# Reading a Mixed Surface: Nanobody Substitutions Against Excinuclease ABC Subunit C

How does a small binder hold a surface that is greasy in one place, charged in another and polar in a third? That is the problem posed by this site on bacterial excinuclease ABC subunit C, a protein of nucleotide excision DNA repair. The binder is a nanobody. Its structures and the effects on binding given here are plausible, but they are computed, not measured.

Target sequence: MFIVYILFSETIDMYYVGHTANIKDRLVRHNQGRSKSTKRGIPWRLMYSESFKTKPEAYQREMQIKKKKSRKYIENLINSSE

Starting binder sequence: QVQLQESGGGLVQAGGSLRLSCAASGNTRIINNAGWYRQAPGKEREFVAAIVTVGITDYADSVKGRFTISRDNAKNTVYLQMNSLKPEDTAVYYCASLLKTYWGQGTQVTVSS

Co-folded model of the target and the binder:
């Protein structure tokens, strides 16, 4: 089981998109400053998730979301889930 | 019209338990990514717990192991089970969408020592 997730930082007013096989461990790592890309935005809060059976599917979804380069698109996902 | 309605607050002795409910109406998809926040007198509103689409949960450190967020999609309701309550948990508790677009009116939780 692989999770595509979206985090939000009030500190820098930004979203972060990633994927992981272990969301609990990954969120802790982000908030402990163990990830270079998210260090400046601590603390991060989980806002959204999607589950996939395979890592390639999760990676493709993550890239699809990132390629939109749209805050509005991300917020629509969070509001329109399901 | 989207509405969130909290219930289940009250007065409880330290060590006790309460279960808060947050019922959604109008656009019930808002509980897919929803959370609980609280505001004690003289303090800023703070995050308590969140639940997201696939049922993954997140908690403030101060409540981990004592509070549990859950969701019943059939009832369009999010819950907060609060166990081992402490006087410092005293606050108005709010249900909200995680984007903080929609808020309930709040329910008072008072924990006496």
């Amino acid at each position: 089981m692989f999770i595509v997730y979206i985090l939000f930082s009030e500190t820098i007013d930004m979203y972060y998109v990633g994927h992981t096989a272990n969301i609990k461990d990954r969120l802790v790592r982000h908030n402990q400053g163990r990830s270079k890309s998210t260090k400046r935005g601590i603390p991060w809060r989980l806002m959204y998730s999607e589950s996939f059976k395979t890592k390639p599917e999760a990676y493709q979804r993550e890239m699809q979301i990132k390629k939109k380069k749209s805050r509005k698109y991300i917020e629509n996902l969070i509001n329109s889930s399901e | 019209q989207v509405q969130l309605q909290e219930s289940g607050g009250g007065l409880v002795q330290a060590g006790g338990s309460l279960r808060l409910s947050c019922a959604a109406s109008g656009n019930t998809r808002i509980i897919n990514n929803a959370g609980w926040y609280r505001q004690a007198p003289g303090k800023e509103r703070e995050f308590v717990a969140a639940i997201v689409t696939v049922g993954i949960t997140d908690y403030a450190d101060s409540v981990k192991g004592r509070f549990t967020i859950s969701r019943d999609n059939a009832k369009n309701t999010v819950y907060l089970q609060m166990n081992s309550l402490k006087p410092e948990d005293t606050a108005v508790y709010y249900c909200a969408s995680l984007l903080k677009t929609y808020w309930g009116q709040g329910t008072q939780v008072t924990v006496s020592s």

On the target, Ile3, Leu46, Met47 and Ile78 offer nonpolar surface, Glu10 and Arg45 carry opposite charges, and Ser49 and Asn79 can hydrogen-bond. The starting binder meets the nonpolar surface with Val52, Ile56, Leu98 and Leu99, pairs Asp58 with target Arg45, and pairs Lys100 with target Glu10. Each variant below is compared with the working design, which changes only when a variant is predicted to bind better.

## Thr53 to Ser with Lys100 to Arg

True or false: Thr53 to Ser plus Lys100 to Arg makes a weaker binder, when Thr53 only grazes target Tyr48, Ser49 and Ser81 and Lys100 forms a salt bridge with target Glu10?

True; binding is predicted to weaken, and the working design stays. Ser53 gains a side-chain hydrogen bond to the backbone of Ser49, and Arg100 keeps the salt bridge. However, Arg100 also sits near target Arg45, where like charges probably repel, and binder Asn32 and Asn33 lose their contacts with Ser81. The two substitutions' shares cannot be separated.

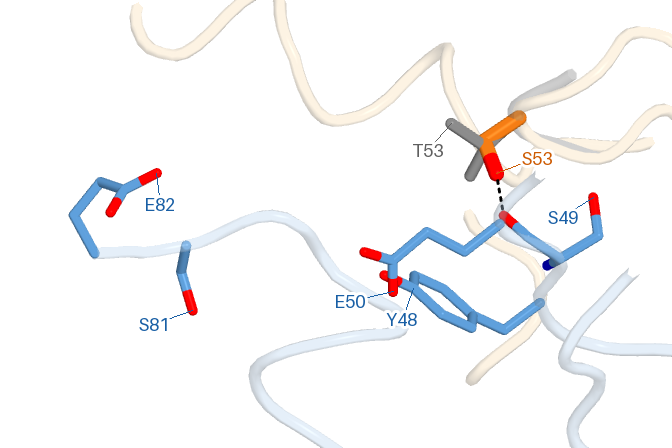
Close-up of Thr53 to Ser, old side chain gray and new one orange, with target residues Tyr48, Ser49, Glu50, Ser81 and Glu82 in blue. The close-ups each come from a single predicted structure, whose polar contacts are dashed; the text goes by what most predictions agree on, which may be fewer bonds.

## Asn32 to Tyr with Val54 to Ala

How would you characterise the effect of Asn32 to Tyr and Val54 to Ala, given that Asn32 packs against target Ser81, while Val54 packs against Ser49 and Glu50 and hydrogen-bonds to Ser49 through its backbone?

Unfavourable: predicted binding suffers, and neither substitution is kept. Tyr32 makes only slight contact with Ser80. Ala54 keeps the backbone hydrogen bond but loses the packing, probably because its side chain is too small.

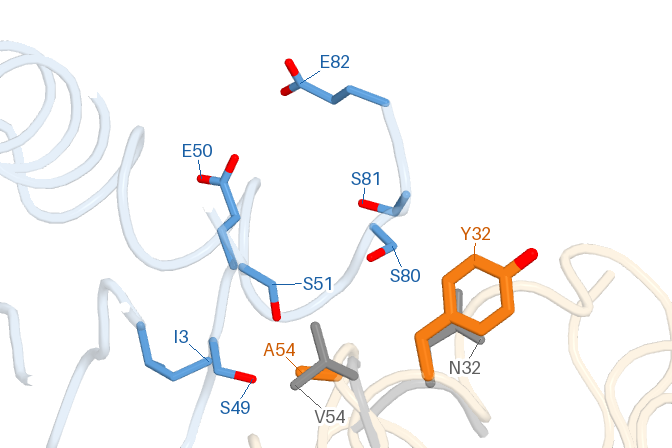
Close-up of Val54 to Ala and Asn32 to Tyr, with target residues Ile3, Ser49, Glu50, Ser51, Ser80, Ser81 and Glu82.

## Val54 to Ile with Leu99 to Thr

Does binding survive Val54 to Ile and Leu99 to Thr intact, when Val54 has the contacts just described and Leu99 packs against target Tyr15, Glu75, Ile78 and Asn79?

Yes, and it is predicted to improve; both substitutions enter the working design. Ile54 keeps its backbone hydrogen bond and now packs against Ile3, Ser49 and Ser51. Thr99 gives up Tyr15 but hydrogen-bonds to Asn79. Nearby, Asn33 gains packing on Ile78 while Ile56 loses Ile3. A larger nonpolar side chain at 54 plausibly helps, though the pair was tried together.

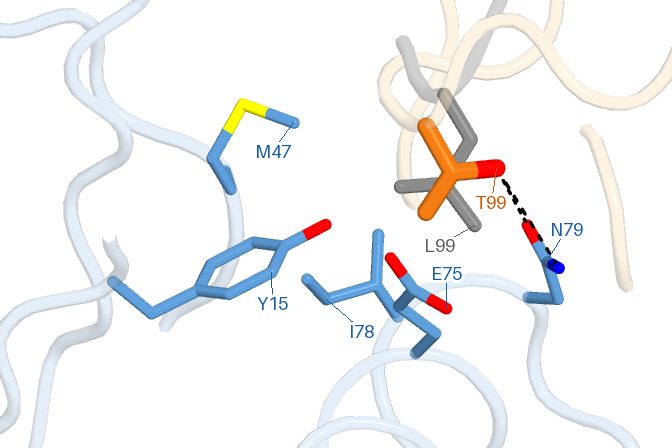
Close-up of Leu99 to Thr, with target residues Tyr15, Met47, Glu75, Ile78 and Asn79.

## Thr53 to Ser with Thr101 to Asp

Is the variant with Thr53 to Ser and Thr101 to Asp affinity-enhancing, affinity-reducing or neutral, if Thr53 lightly touches target Tyr48 and Ser49 and Thr101 lightly touches Asn79?

Affinity-reducing, by a large predicted margin, so the working design stands. The model finds no reliable placement for this variant, and the old contacts do not explain so big a loss. Thr53 to Ser accompanied a milder loss earlier, which casts suspicion on Asp101 without proving it.

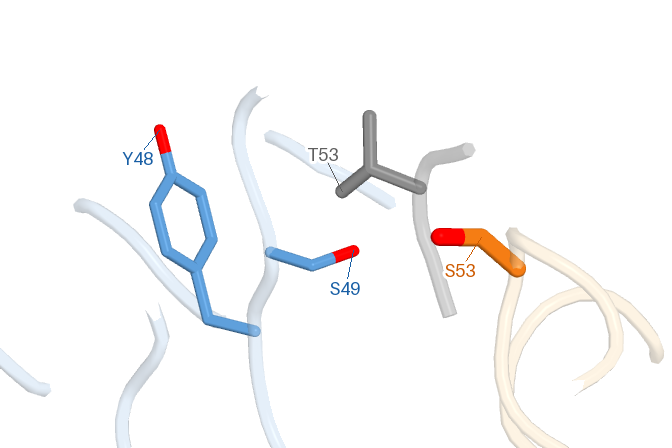
Close-up of Thr53 to Ser, with target residues Tyr48 and Ser49.

## Asn33 to Met with Thr53 to Tyr

True or false: Asn33 to Met and Thr53 to Tyr weaken the binder, when Asn33 packs against target Met47, Tyr48 and Ile78 and its side chain hydrogen-bonds to the backbone of Ile78, while Thr53 grazes Tyr48 and Ser49?

True; the predicted loss is large, and the working design is unchanged. No dependable new contacts can be read. One likely factor is that methionine cannot replace asparagine's side-chain hydrogen bond, but Tyr53 may also contribute.

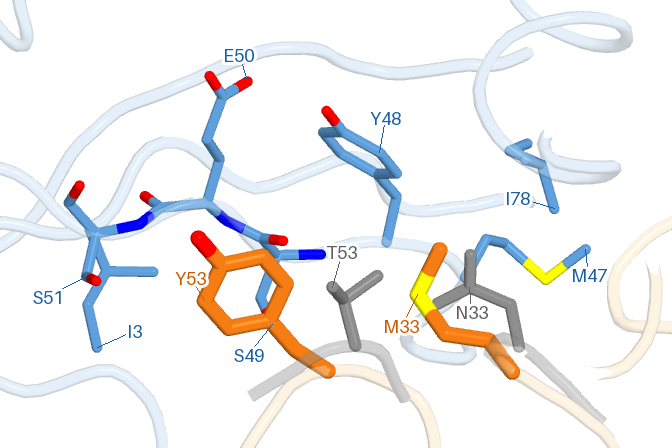
Close-up of Asn33 to Met and Thr53 to Tyr, laid onto the earlier design's pose, with target residues Ile3, Met47, Tyr48, Ser49, Glu50, Ser51 and Ile78.

## Asn27 to Ser with Asp58 to Gly

What is the effect of Asn27 to Ser and Asp58 to Gly, where Asn27 brushes target Asn79 and Ser80 and Asp58 forms a salt bridge with target Arg45?

Strongly unfavourable, by prediction; neither substitution is carried forward. Both new residues lack steady contact with the target. Binder Arg29 gains packing on Ser80, but Asn33 loses Met47 and Lys100 now lies near Arg45. Glycine has no charge to pair with Arg45, a likely part of the loss.

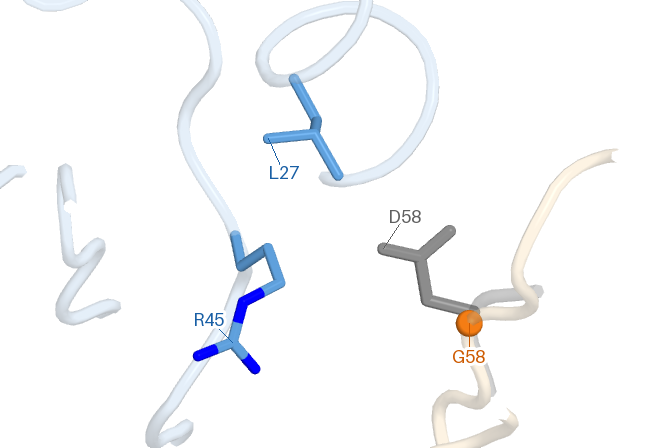
Close-up of Asp58 to Gly, with target residues Leu27 and Arg45.

## Ile54 to Leu with Tyr59 to Leu

Does binding survive Ile54 to Leu and Tyr59 to Leu, given Ile54's packing on target Ile3, Ser49 and Ser51, its backbone hydrogen bond to Ser49, and Tyr59's light touch on Arg45?

Yes, and the model expects it to improve; both leucines join the working design. Leu54 packs against Ser49, Glu50 and Ser51, giving up Ile3 and the backbone bond. Leu59 still only grazes Arg45. The gain may come through neighbours: Thr53 forms new hydrogen bonds with Ser49, and Asp58 packs against Leu27.

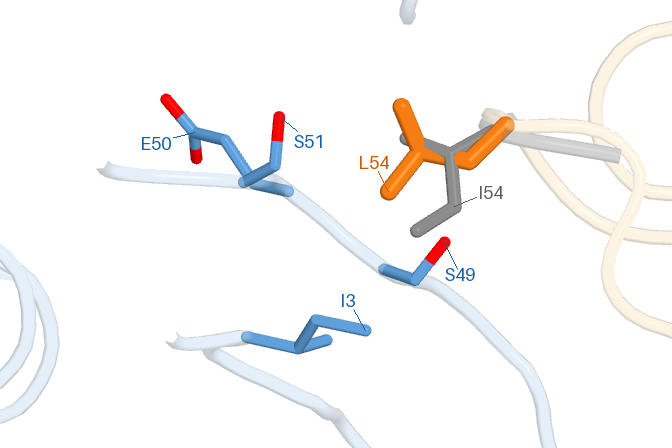
Close-up of Ile54 to Leu, with target residues Ile3, Ser49, Glu50 and Ser51.

## Leu54 to Val with Leu59 to Arg

Would you class Leu54 to Val plus Leu59 to Arg as enhancing, reducing or neutral, when Leu54 packs against target Ser49, Glu50 and Ser51 and Leu59 grazes Arg45?

Affinity-reducing, the model predicts, so both leucines remain. Val54 regains the backbone hydrogen bond to Ser49 but packs on that residue alone, and Arg59 has no steady contact. Asn27 gains a side-chain bond to the backbone of Ser80, yet Thr53 loses a hydrogen bond to Ser49, and Asp58 loses Leu27 and a bond to the backbone of Leu46. Valine's smaller nonpolar surface may contribute.

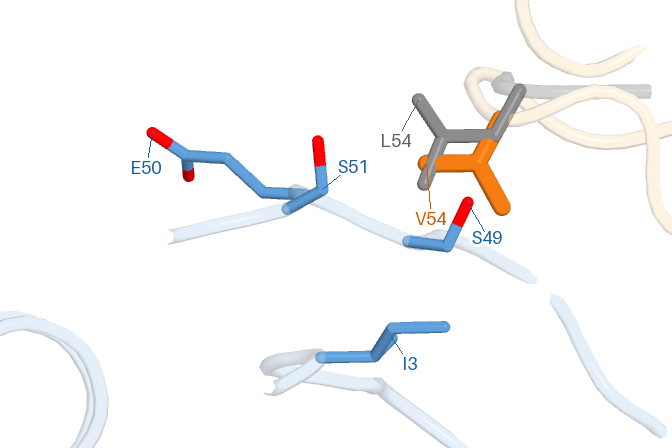
Close-up of Leu54 to Val, with target residues Ile3, Ser49, Glu50 and Ser51.

## Lys100 to Ser with Thr101 to Pro

True or false: Lys100 to Ser and Thr101 to Pro yield a weaker binder, when Lys100 pairs with target Glu10 and Thr101 lightly touches Asn79?

True, and by a wide predicted margin; the working design stays. The modelled pose is too uncertain to supply new contacts. Uncharged serine cannot form the salt bridge with Glu10, which probably matters, though Pro101 could share the blame.

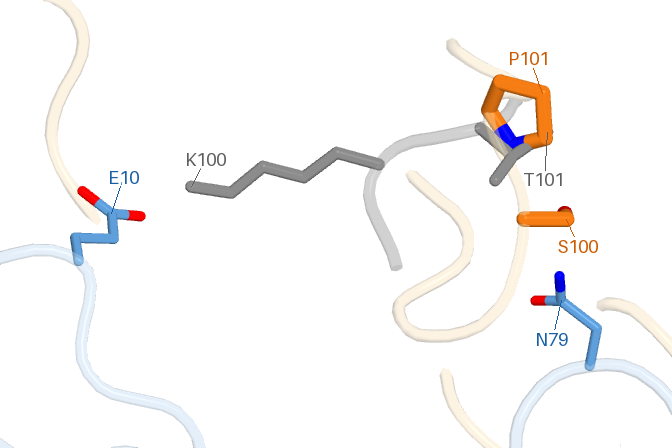
Close-up of Lys100 to Ser and Thr101 to Pro, laid onto the earlier design's pose, with target residues Glu10 and Asn79.

## Arg29 to Tyr with Asn32 to Arg

How do Arg29 to Tyr and Asn32 to Arg affect binding, if Arg29 skims target Asn79, Ser80, Ser81 and Glu82 and Asn32 has no steady contact?

Neutral: predicted binding is about the same, and the working design is retained. Tyr29 skims Asn79 and Ser80, and Arg32 skims Ser80. With contacts this light before and after, little change is unsurprising.

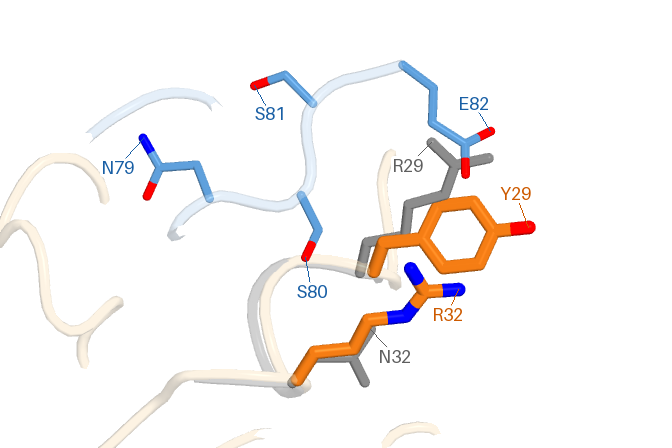
Close-up of Arg29 to Tyr and Asn32 to Arg, with target residues Asn79, Ser80, Ser81 and Glu82.

## Thr53 to Asn with Leu98 to Trp

Does binding survive Thr53 to Asn and Leu98 to Trp, when Thr53 hydrogen-bonds to target Ser49 through both backbone and side chain and Leu98 packs against Met47?

No; it is predicted to weaken greatly, and neither substitution is kept. No trustworthy placement emerges. Tryptophan's bulk may suit the space beside Met47 poorly, but Asn53 cannot be cleared.

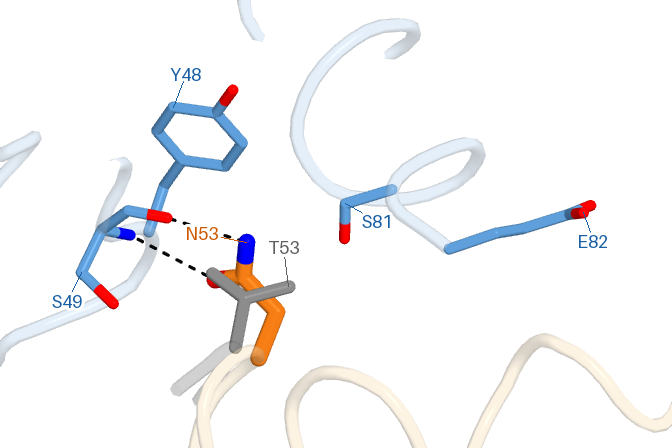
Close-up of Thr53 to Asn, with target residues Tyr48, Ser49, Ser81 and Glu82.

## Asn33 to Leu with Ser97 to Glu

Where does Asn33 to Leu plus Ser97 to Glu fall, enhancing, reducing or neutral, given Asn33's packing on target Tyr48 and Ile78, its side-chain bond to the backbone of Ile78, and Ser97's slight touch on Asn79?

Affinity-reducing, with a large predicted loss; the working design holds. The new contacts remain unresolved. Leucine, like methionine, cannot supply asparagine's hydrogen bond, a plausible factor alongside the new charge at 97.

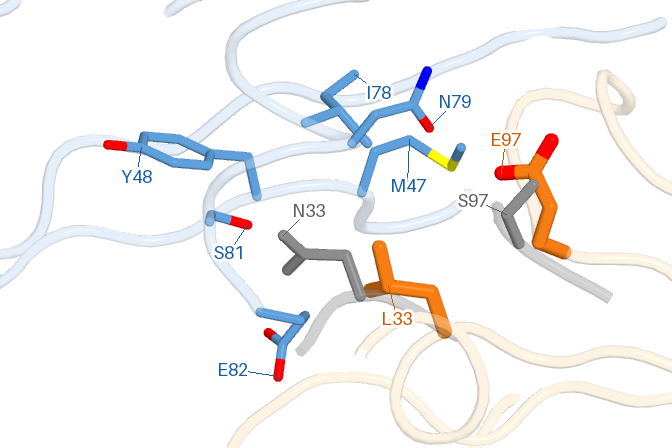
Close-up of Asn33 to Leu and Ser97 to Glu, with target residues Met47, Tyr48, Ile78, Asn79, Ser81 and Glu82.

## Ile30 to Phe with Asn33 to Ser

True or false: Ile30 to Phe and Asn33 to Ser weaken the binder, when Ile30 packs against target Asn79 and Asn33 has the contacts just described?

True; the predicted drop is large, and both old residues stay. Ser33 does hydrogen-bond to the backbones of Met47 and Ile78, but it packs only on Ile78, and Phe30 loses steady contact. Hydrogen bonding at 33 is apparently not enough when packing is lost.

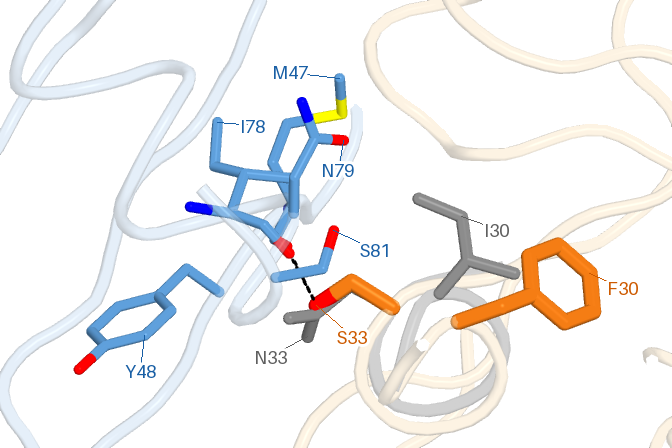
Close-up of Asn33 to Ser and Ile30 to Phe, with target residues Met47, Tyr48, Ile78, Asn79 and Ser81.

## Arg29 to His with Ser97 to Thr

What do Arg29 to His and Ser97 to Thr do to binding, when Arg29 skims target Asn79 through Glu82 and Ser97 touches Asn79 lightly?

Nothing much: the prediction is neutral, and the working design is kept. His29 skims Asn79 and Ser80, and Thr97 still touches Asn79. Thr53 loses one hydrogen bond to Ser49. The light contacts at 29 and 97 probably explain the tolerance.

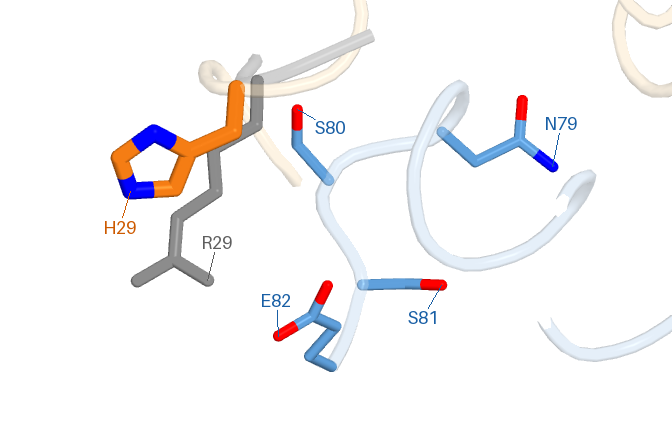
Close-up of Arg29 to His, with target residues Asn79, Ser80, Ser81 and Glu82.

## Ile30 to Leu with Val52 to Asn

Does binding come through Ile30 to Leu and Val52 to Asn intact, when Ile30 packs against target Asn79 and Val52 against Leu46, Met47 and Tyr48?

No; a large weakening is predicted, and the working design remains. The variant's pose is unreliable. Polar asparagine is probably a poor match for the nonpolar surface facing 52, though Leu30 arrived with it.

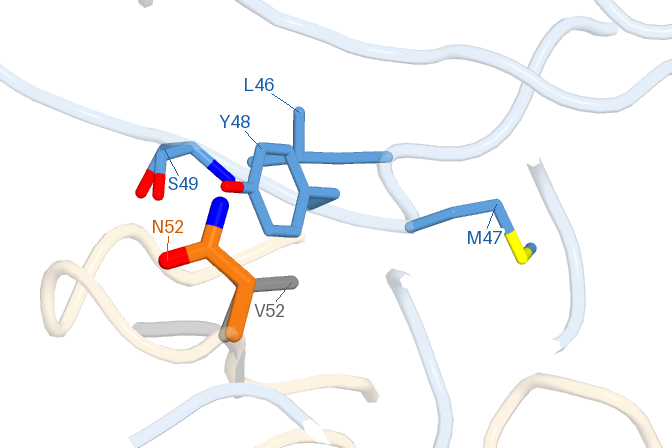
Close-up of Val52 to Asn, laid onto the earlier design's pose, with target residues Leu46, Met47, Tyr48 and Ser49.

## Arg29 to Ser with Thr99 to Gly

Is Arg29 to Ser plus Thr99 to Gly enhancing, reducing or neutral, when Arg29 skims target Asn79 through Glu82 and Thr99 packs against Glu75, Ile78 and Asn79 while hydrogen-bonding to Asn79?

Affinity-enhancing, by prediction; both substitutions are carried forward. Ser29's side chain bonds to the backbone of Ser80, and Gly99 bonds to Asn79 through its own backbone. Leu54 regains its backbone bond to Ser49, Ser97 bonds to Asn79, and Lys100 packs against Phe8, while Thr53 loses its hydrogen bonds to Ser49. Small glycine may give the neighbouring residues room to settle.

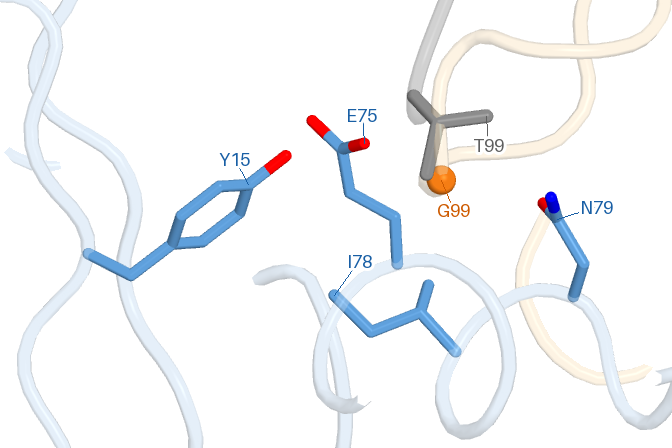
Close-up of Thr99 to Gly, with target residues Tyr15, Glu75, Ile78 and Asn79.

## Asn33 to Tyr with Thr53 to Arg

True or false: Asn33 to Tyr and Thr53 to Arg weaken the binder, when Asn33 packs against target Tyr48 and Ile78 and bonds to the backbone of Ile78, and Thr53 grazes Ser49?

True; the predicted loss is large, and the working design stays. Arg53 gains packing on Tyr48 and Ser49 and bonds to Ser49 and Glu82. Yet Tyr33, packed on Met47 and Ile78, lacks the old hydrogen bond, Ser97 loses its bond to Asn79, and Leu98 leaves Met47 for Asn79. Bulky Tyr33 may disturb the surrounding fit, and the added contacts do not compensate.

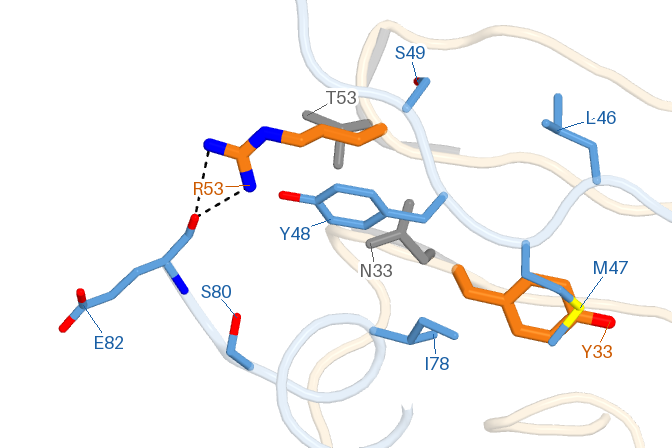
Close-up of Asn33 to Tyr and Thr53 to Arg, with target residues Leu46, Met47, Tyr48, Ser49, Ile78, Ser80 and Glu82.

## Leu59 to Tyr with Leu98 to Pro

How do Leu59 to Tyr and Leu98 to Pro affect binding, if Leu59 grazes target Arg45 and Leu98 packs against Met47?

Very unfavourably, the model predicts, so both leucines stay. No firm pose emerges to show why. Tyr59 was present in earlier working designs, so Pro98 is the likelier culprit, though not an isolated one.

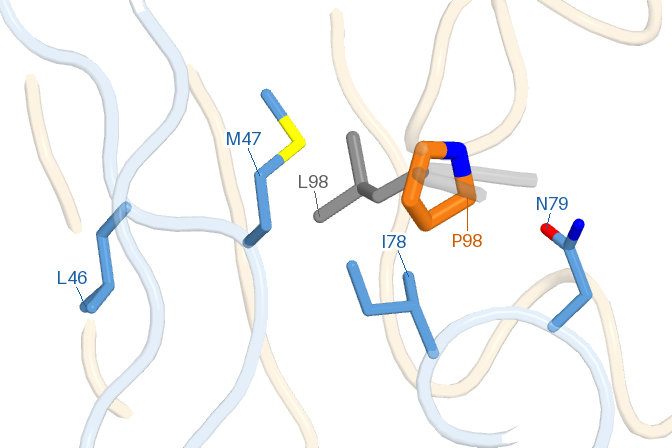
Close-up of Leu98 to Pro, with target residues Leu46, Met47, Ile78 and Asn79.

## What this target wants from a binder

The best design overall is the one carrying Ser29, Leu54, Leu59 and Gly99, predicted to bind far more strongly than the start.

Final binder sequence: QVQLQESGGGLVQAGGSLRLSCAASGNTSIINNAGWYRQAPGKEREFVAAIVTLGITDLADSVKGRFTISRDNAKNTVYLQMNSLKPEDTAVYYCASLGKTYWGQGTQVTVSS

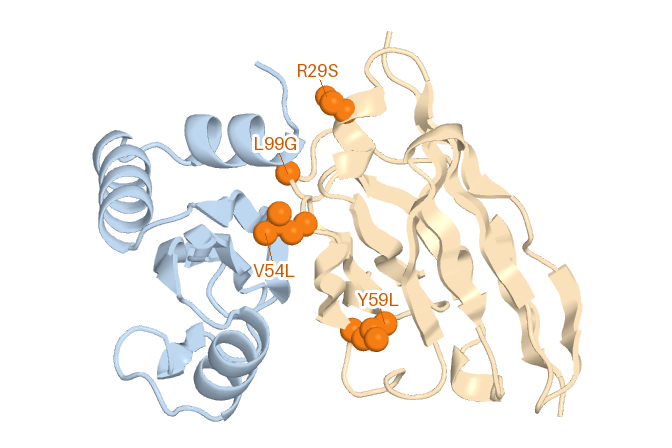
The whole final complex, target pale blue and binder pale orange, with side chains that differ from the start shown as orange spheres.

The predictions favor nonpolar side chains at 52, 54, 56 and 98, facing the target's Ile3, Leu46 and Met47 and the neighbouring strand. At 54, isoleucine and then leucine appear in improved designs, while alanine and valine appear in weaker ones. At 98, leucine is favored over tryptophan or proline.

Asn33 looks hardest to replace: methionine, leucine, serine and tyrosine all accompany large losses, which suggests that packing and hydrogen bonding are needed together. Charge should be complementary, with an acid at 58 for Arg45 and lysine at 100 for Glu10. Extra positive charge near Arg45 is best avoided.

Near Asn79, a small residue at 99 is favored, and Ile30 and Thr101 are best left alone. Position 29 is tolerant, and serine there belongs to the best design. Thr53 is also the safer choice, since every replacement tried sits in a weaker variant. Because substitutions came in pairs, these single-position lessons remain inferences.